# Substitutions in a nanobody against CutC

The target is the PF03932 family protein CutC from Bombilactobacillus.

Target sequence: MIKEVCVGDYRAALRALKHGANRLELNADLAQGGITPSIGVIQQTTQLAHQYNVPVIVMVRPRGGNFIYSNDEIEIMRLDAQKIAQVGADGIAIGILTSHRQIQTEQLLYVIKDLNIELVFHMAFDEISNQKLALQWLIEHNFQRILTHGGPLEQPLNIKHLQELIEQANNQIQILPGGGVTKKNVADIIRVLDVNQAHGTKIV

Starting nanobody, numbered sequentially rather than by an antibody scheme: DVQLQESGGGLVQAGGSLRLSCAASGSVLSFKSMGWWRQAPGKEREFVARIPNGSKTTLADSVKGRFTISIDSAENTLALQMNRLKPEDTAVYYCFALQDVIYWGQGTQVTVSS

All structures and binding effects here are computed predictions, not measurements.

## R50Y

What happens when tyrosine replaces Arg50 in the binder's CDR2?

Predicted affinity falls sharply, and the starting design stays. Arg50 forms a salt bridge with target Asp90, hydrogen-bonds to the backbone of Gly88 and Ala89, and rests against Ile117. The variant cannot be placed reliably, plausibly because tyrosine lacks arginine's charge and multiple hydrogen-bond donors.

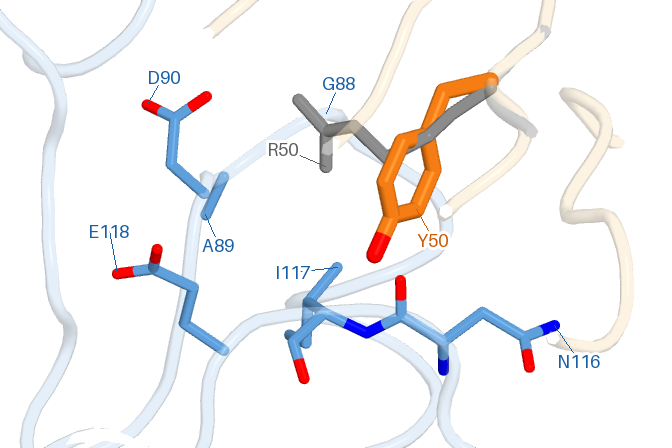
R50Y laid onto the earlier pose, with the old side chain gray, the new one orange, and target residues including Gly88, Ala89 and Asp90 blue. Here and below, any dashes link polar atoms that lie close in one sampled model; the text counts only contacts that most of the models share.

## K56S and I102G

How does the binder fare with serine at 56 and glycine at 102?

It scores far below the starting design. In CDR2, Lys56 pairs with target Asp114 and touches Asn116. In CDR3, Ile102 lies against target His50, Asn53 and Pro55, sharing a backbone hydrogen bond with Asn53. The variant has no dependable pose, and losing either side chain could be responsible.

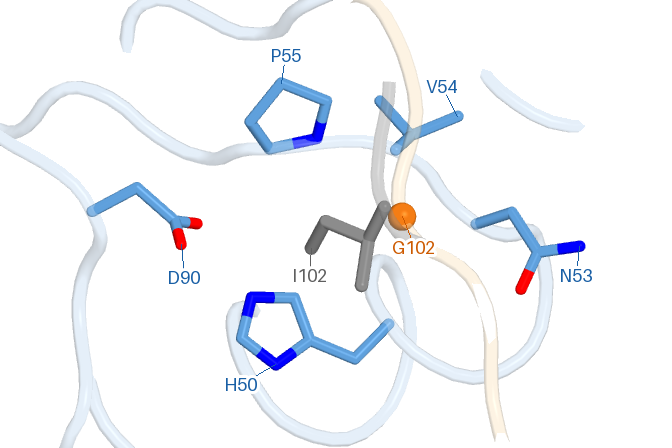
I102G beside target His50, Asn53 and Pro55.

## R50N

What does asparagine do in place of binder Arg50?

This variant heavily underperforms the starting design in silico, with no clear binding geometry. Asparagine can donate hydrogen bonds, but it is neutral and probably too short to reproduce arginine's links to target Gly88, Ala89 and Asp90.

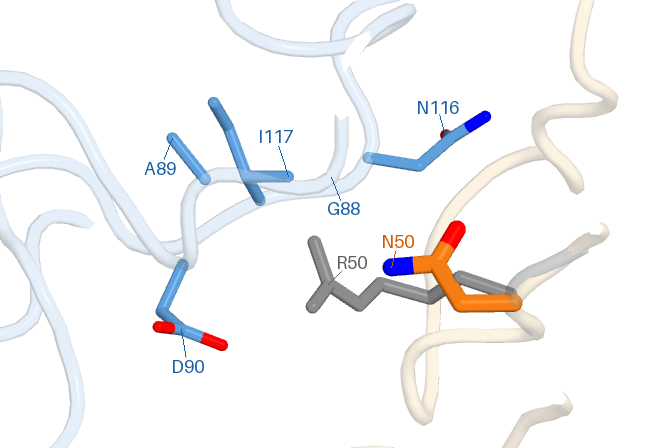
R50N laid onto the earlier pose, near target Gly88, Ala89 and Asp90.

## D100L

What follows from changing CDR3's Asp100 to leucine?

The variant is predicted to bind worse than the starting design. Asp100 contacts target Ile2, seemingly a suitable partner for leucine. The variant's placement is uncertain, however, so contacts cannot explain the decline.

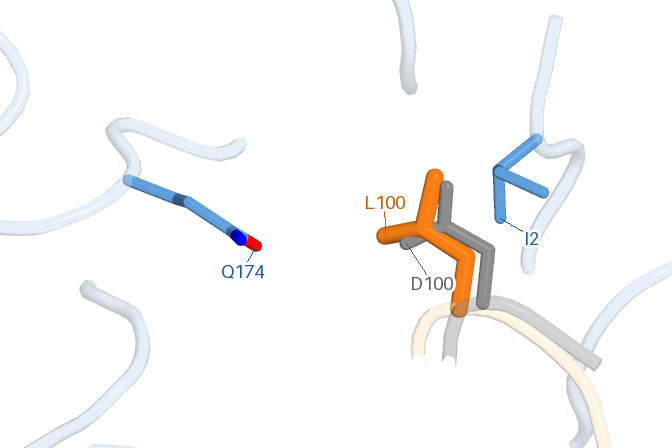
D100L near target Ile2 and Gln174.

## V101R

How does arginine compare with valine at position 101 of CDR3?

Predicted affinity rises greatly, making this the best design so far. Val101 only grazes target Asn53 and Pro55, whereas Arg101 settles against Asn53. Binder Trp37 meanwhile loses contact with target Gln47. A long, polar side chain may suit this loop, though such modest contact changes hardly explain so large a gain.

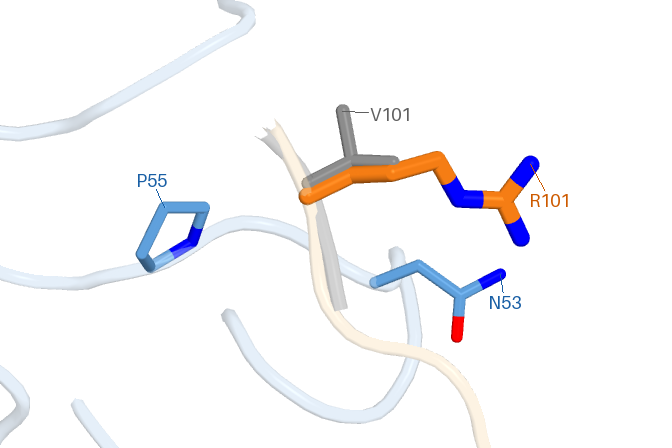
V101R beside target Asn53 and Pro55.

## P52L

With Arg101 in place, what does leucine do at CDR2's position 52?

It outperforms the best design so far in silico and is kept. Pro52 touches target Asn116, while Leu52 also reaches Ile117, suggesting useful extra hydrophobic contact.

Nearby, binder Thr58 gains a hydrogen bond to the backbone of target Asn116, and binder Lys56 trades its backbone bond to that residue for packing. The salt bridges from binder Arg50 and Lys56 to target Asp90 and Asp114, respectively, disappear.

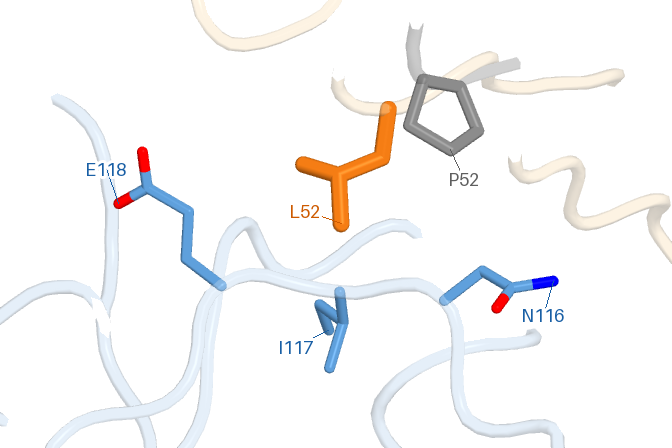
P52L beside target Asn116, Ile117 and Glu118.

## T58V and I102L

What comes of pairing valine at binder position 58 with leucine at 102?

The pair is predicted to bind better, and both join the best design so far. Val58 keeps threonine's contact with target Ala85 and leans on Asn116 instead of hydrogen-bonding to its backbone. Leu102 retains isoleucine's contacts with target His50, Asn53 and Pro55, including the backbone bond.

Binder Arg50 regains its salt bridge, and the backbones of binder Leu59 and Asp61 gain hydrogen bonds to target Gln86. The whole interface may sit more snugly, but neither substitution can be credited alone.

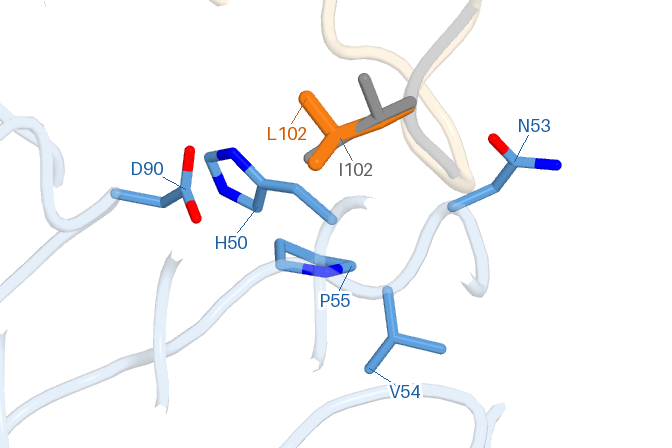
I102L beside target His50, Asn53 and Pro55.

## K32R

Does it matter whether CDR1 carries lysine or arginine at 32?

Predicted affinity hardly moves, so Lys32 stays. Lysine forms a salt bridge with target Glu118 but sits near the positive Arg145. Arginine keeps the bridge and adds contact with target Gln144, without evident benefit.

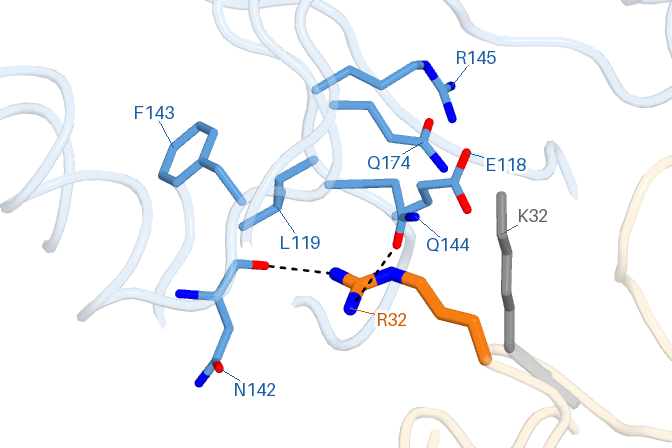
K32R near target Glu118, Gln144 and Arg145.

## K32L and V58T

What if binder Lys32 becomes leucine while Val58 returns to threonine?

The variant scores about level with the best design so far and is not kept. Leu32 exchanges the salt bridge for packing against target Glu118 and Gln144, and removes the like charge near Arg145, so the effects may cancel. Thr58 recovers its bond to the backbone of target Asn116 but gives up valine's packing there and at Ala85. Binder Arg50 loses its salt bridge.

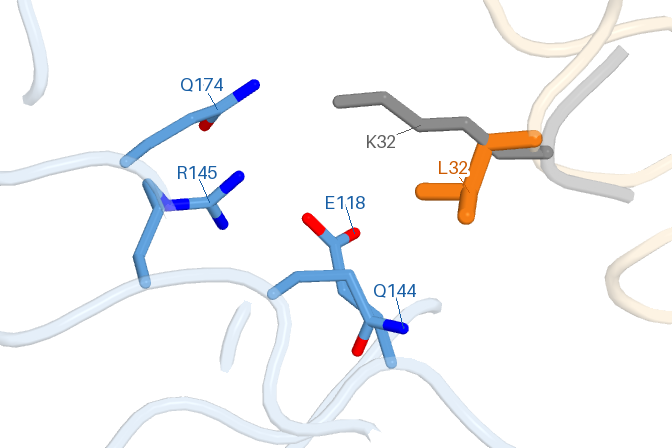
K32L near target Glu118, Gln144 and Arg145.

## K32L and Q99E

How does Leu32 fare alongside glutamate at CDR3's position 99?

Predicted binding is essentially unchanged, and neither substitution is retained. Leu32 again meets target Glu118 and Gln144, while neither Gln99 nor Glu99 contacts the target consistently. Both Leu32 variants suggest that the salt bridge to Glu118 contributes little overall.

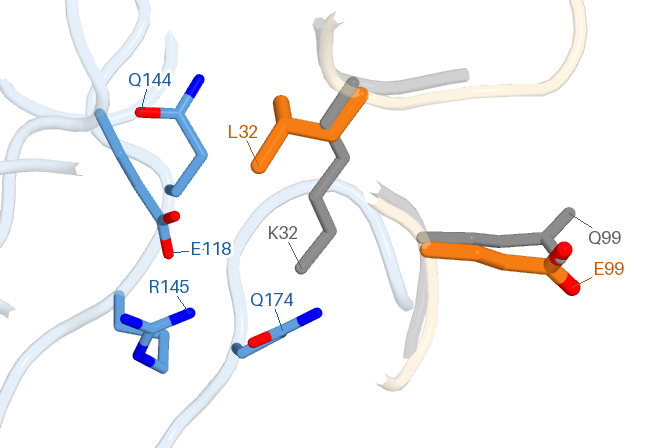
K32L and Q99E, shown with target Glu118, Gln144 and Arg145.

## T57R and L102F

What is the effect of arginine at binder position 57 with phenylalanine at 102?

The variant scores far below the best design so far. Arg57 preserves threonine's backbone hydrogen bond to target Asn116. Phe102 extends leucine's contacts to target Val54 and Asp90 but loses the backbone bond to Asn53, and binder Leu59 and Asp61 lose theirs to target Gln86. The ring may shift the binder, although this pair cannot separate the two substitutions.

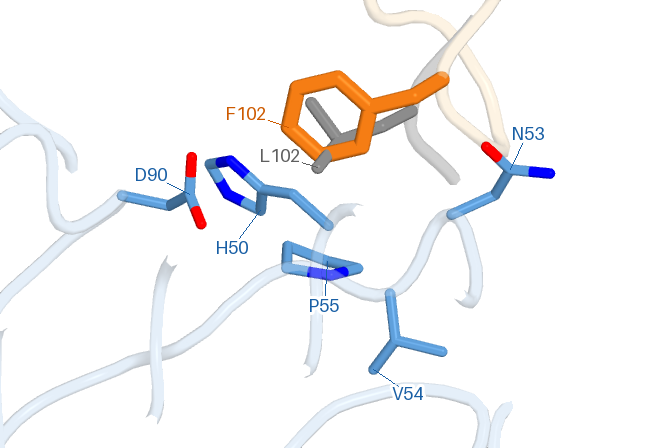
L102F among target His50, Asn53, Val54, Pro55 and Asp90.

## R101L

What happens when leucine replaces binder Arg101?

Predicted affinity falls, so Arg101 remains. In the best design so far, arginine only brushes target Asn53 and Pro55. Leucine instead meets target Ile2 and Asn22, and binder Asp100 gains contact with Ile2. These additions do not explain the decline, but arginine's advantage over both valine and leucine suggests a preference for charge or polar reach.

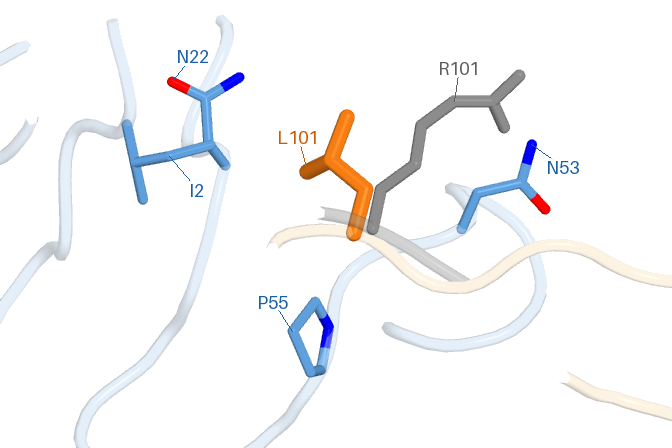
R101L with target Ile2, Asn22, Asn53 and Pro55.

## K56R and L102T

How does the binder respond to arginine at 56 and threonine at 102?

It is predicted to bind far worse than the best design so far, and no reliable pose emerges. Lys56 rests against target Asn116, and Leu102 against His50, Asn53 and Pro55. The smaller, more polar threonine may cover that patch poorly, though Arg56 could also contribute.

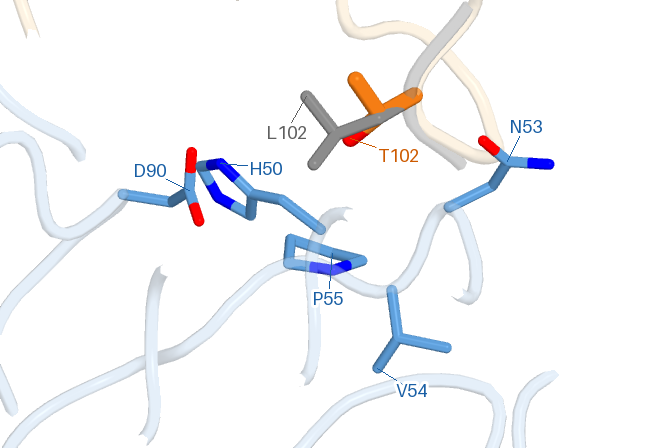
L102T laid onto the earlier pose, near target His50, Asn53 and Pro55.

## L102Q

What does glutamine alone do at binder position 102?

Predicted affinity drops steeply, and Leu102 stays. The variant's position on the target is unresolved. Glutamine is near leucine in size but polar, which suggests that the surface formed by target His50, Asn53 and Pro55 favors a hydrophobic partner.

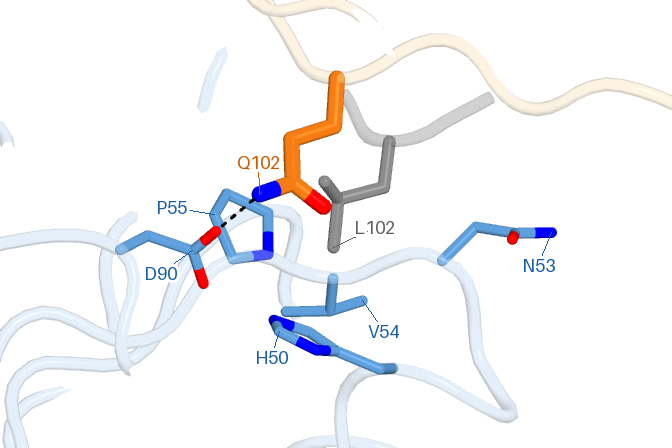
L102Q beside target His50, Asn53 and Pro55.

## L59N

What changes when CDR2's Leu59 becomes asparagine?

The variant roughly matches the best design so far in silico and is not adopted. Leu59's backbone hydrogen bond to target Gln86 gives way to a faint contact, and binder Arg50 loses its bond to target Gly88. Neither bond appears essential here.

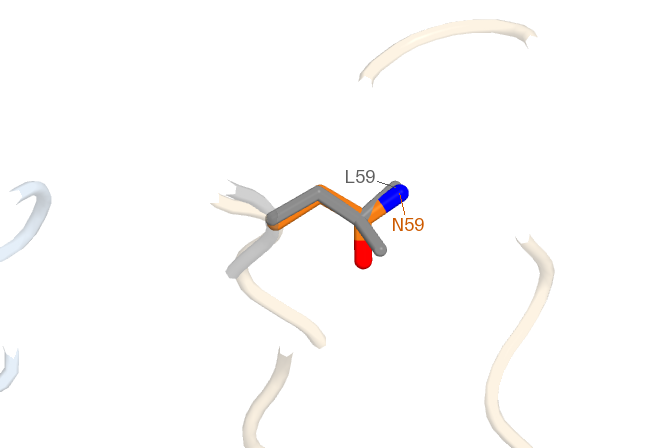
L59N, with no target residue close enough to be drawn.

## N53Q

How does glutamine compare with the binder's own Asn53, in CDR2?

The two are predicted to bind about equally, so asparagine stays. Each only skims target Gln144, and the longer amide finds no new partner.

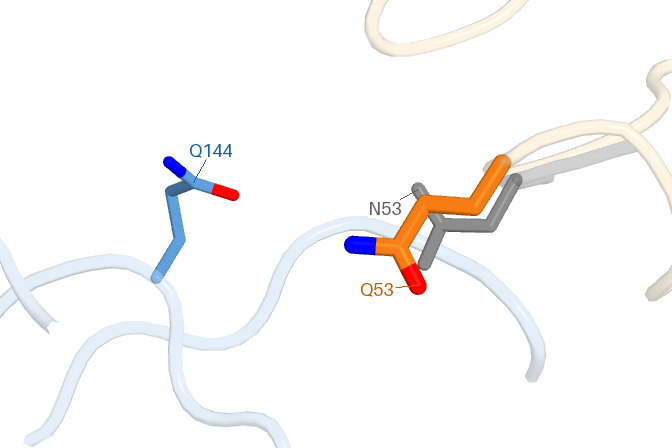
Binder N53Q near target Gln144.

## L102F

What does phenylalanine do at binder position 102 when Thr57 is unchanged?

It greatly underperforms the best design so far in silico, so this substitution suffices for a large loss without T57R. Phe102 keeps leucine's contacts, this time including the backbone bond to target Asn53, and adds Val54 and Asp90. Yet binder Arg50 loses its bond to target Gly88, and binder Leu59 and Asp61 lose theirs to Gln86. The bulky ring probably gains local contact at the expense of the wider fit.

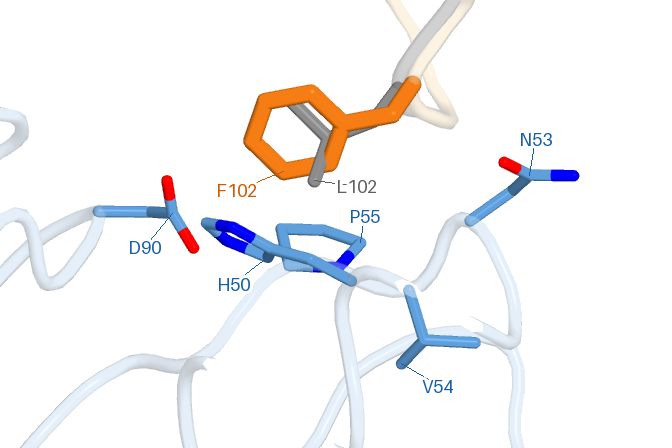
L102F among target His50, Asn53, Val54, Pro55 and Asp90.

## The design with P52L, T58V, V101R and I102L

The overall best design carries these four substitutions. It is predicted to bind far better than the starting nanobody, and its interface is modelled with confidence.

Final sequence: DVQLQESGGGLVQAGGSLRLSCAASGSVLSFKSMGWWRQAPGKEREFVARILNGSKTVLADSVKGRFTISIDSAENTLALQMNRLKPEDTAVYYCFALQDRLYWGQGTQVTVSS

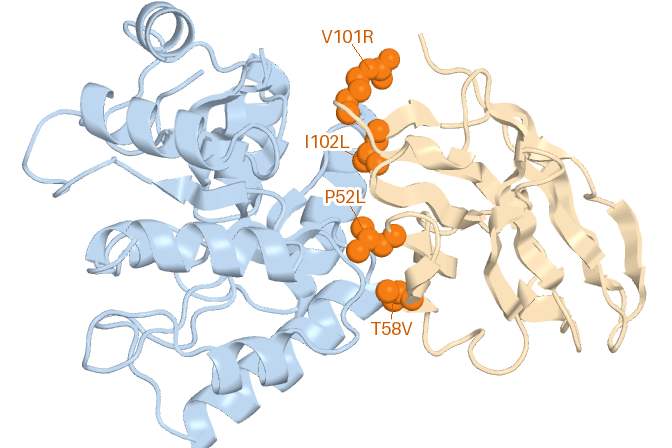
The final complex, with the target pale blue, the binder pale orange and the side chains that differ from the start as orange spheres.

## What CutC wants from a binder

The predictions favor a medium-sized aliphatic side chain at binder position 102, leucine in the best design, against target His50, Asn53 and Pro55. They also favor arginine at binder position 50, reaching target Gly88, Ala89 and Asp90. Its salt bridge can lapse without a predicted penalty, so its length and hydrogen bonding probably matter too. Arginine is preferred at 101, and leucine at 52 beside target Asn116 and Ile117.

Around these, binder Val58 touches target Ala85 and Asn116, and backbone hydrogen bonds reach Asn116 and Gln86. The binder's framework aromatics Trp37, Phe47 and Trp104 cover the surface around target His50 and Gly88, though no variant tests them. Binder positions 32, 53, 59 and 99 appear tolerant of the substitutions tried.

The predictions argue against tyrosine or asparagine at binder position 50, leucine at 100 or 101, and glutamine or phenylalanine at 102. Glycine and threonine at 102 are also suspect, although each appears only alongside a substitution at 56. Extra contacts at one position are best judged by what they do to the rest of the modelled interface.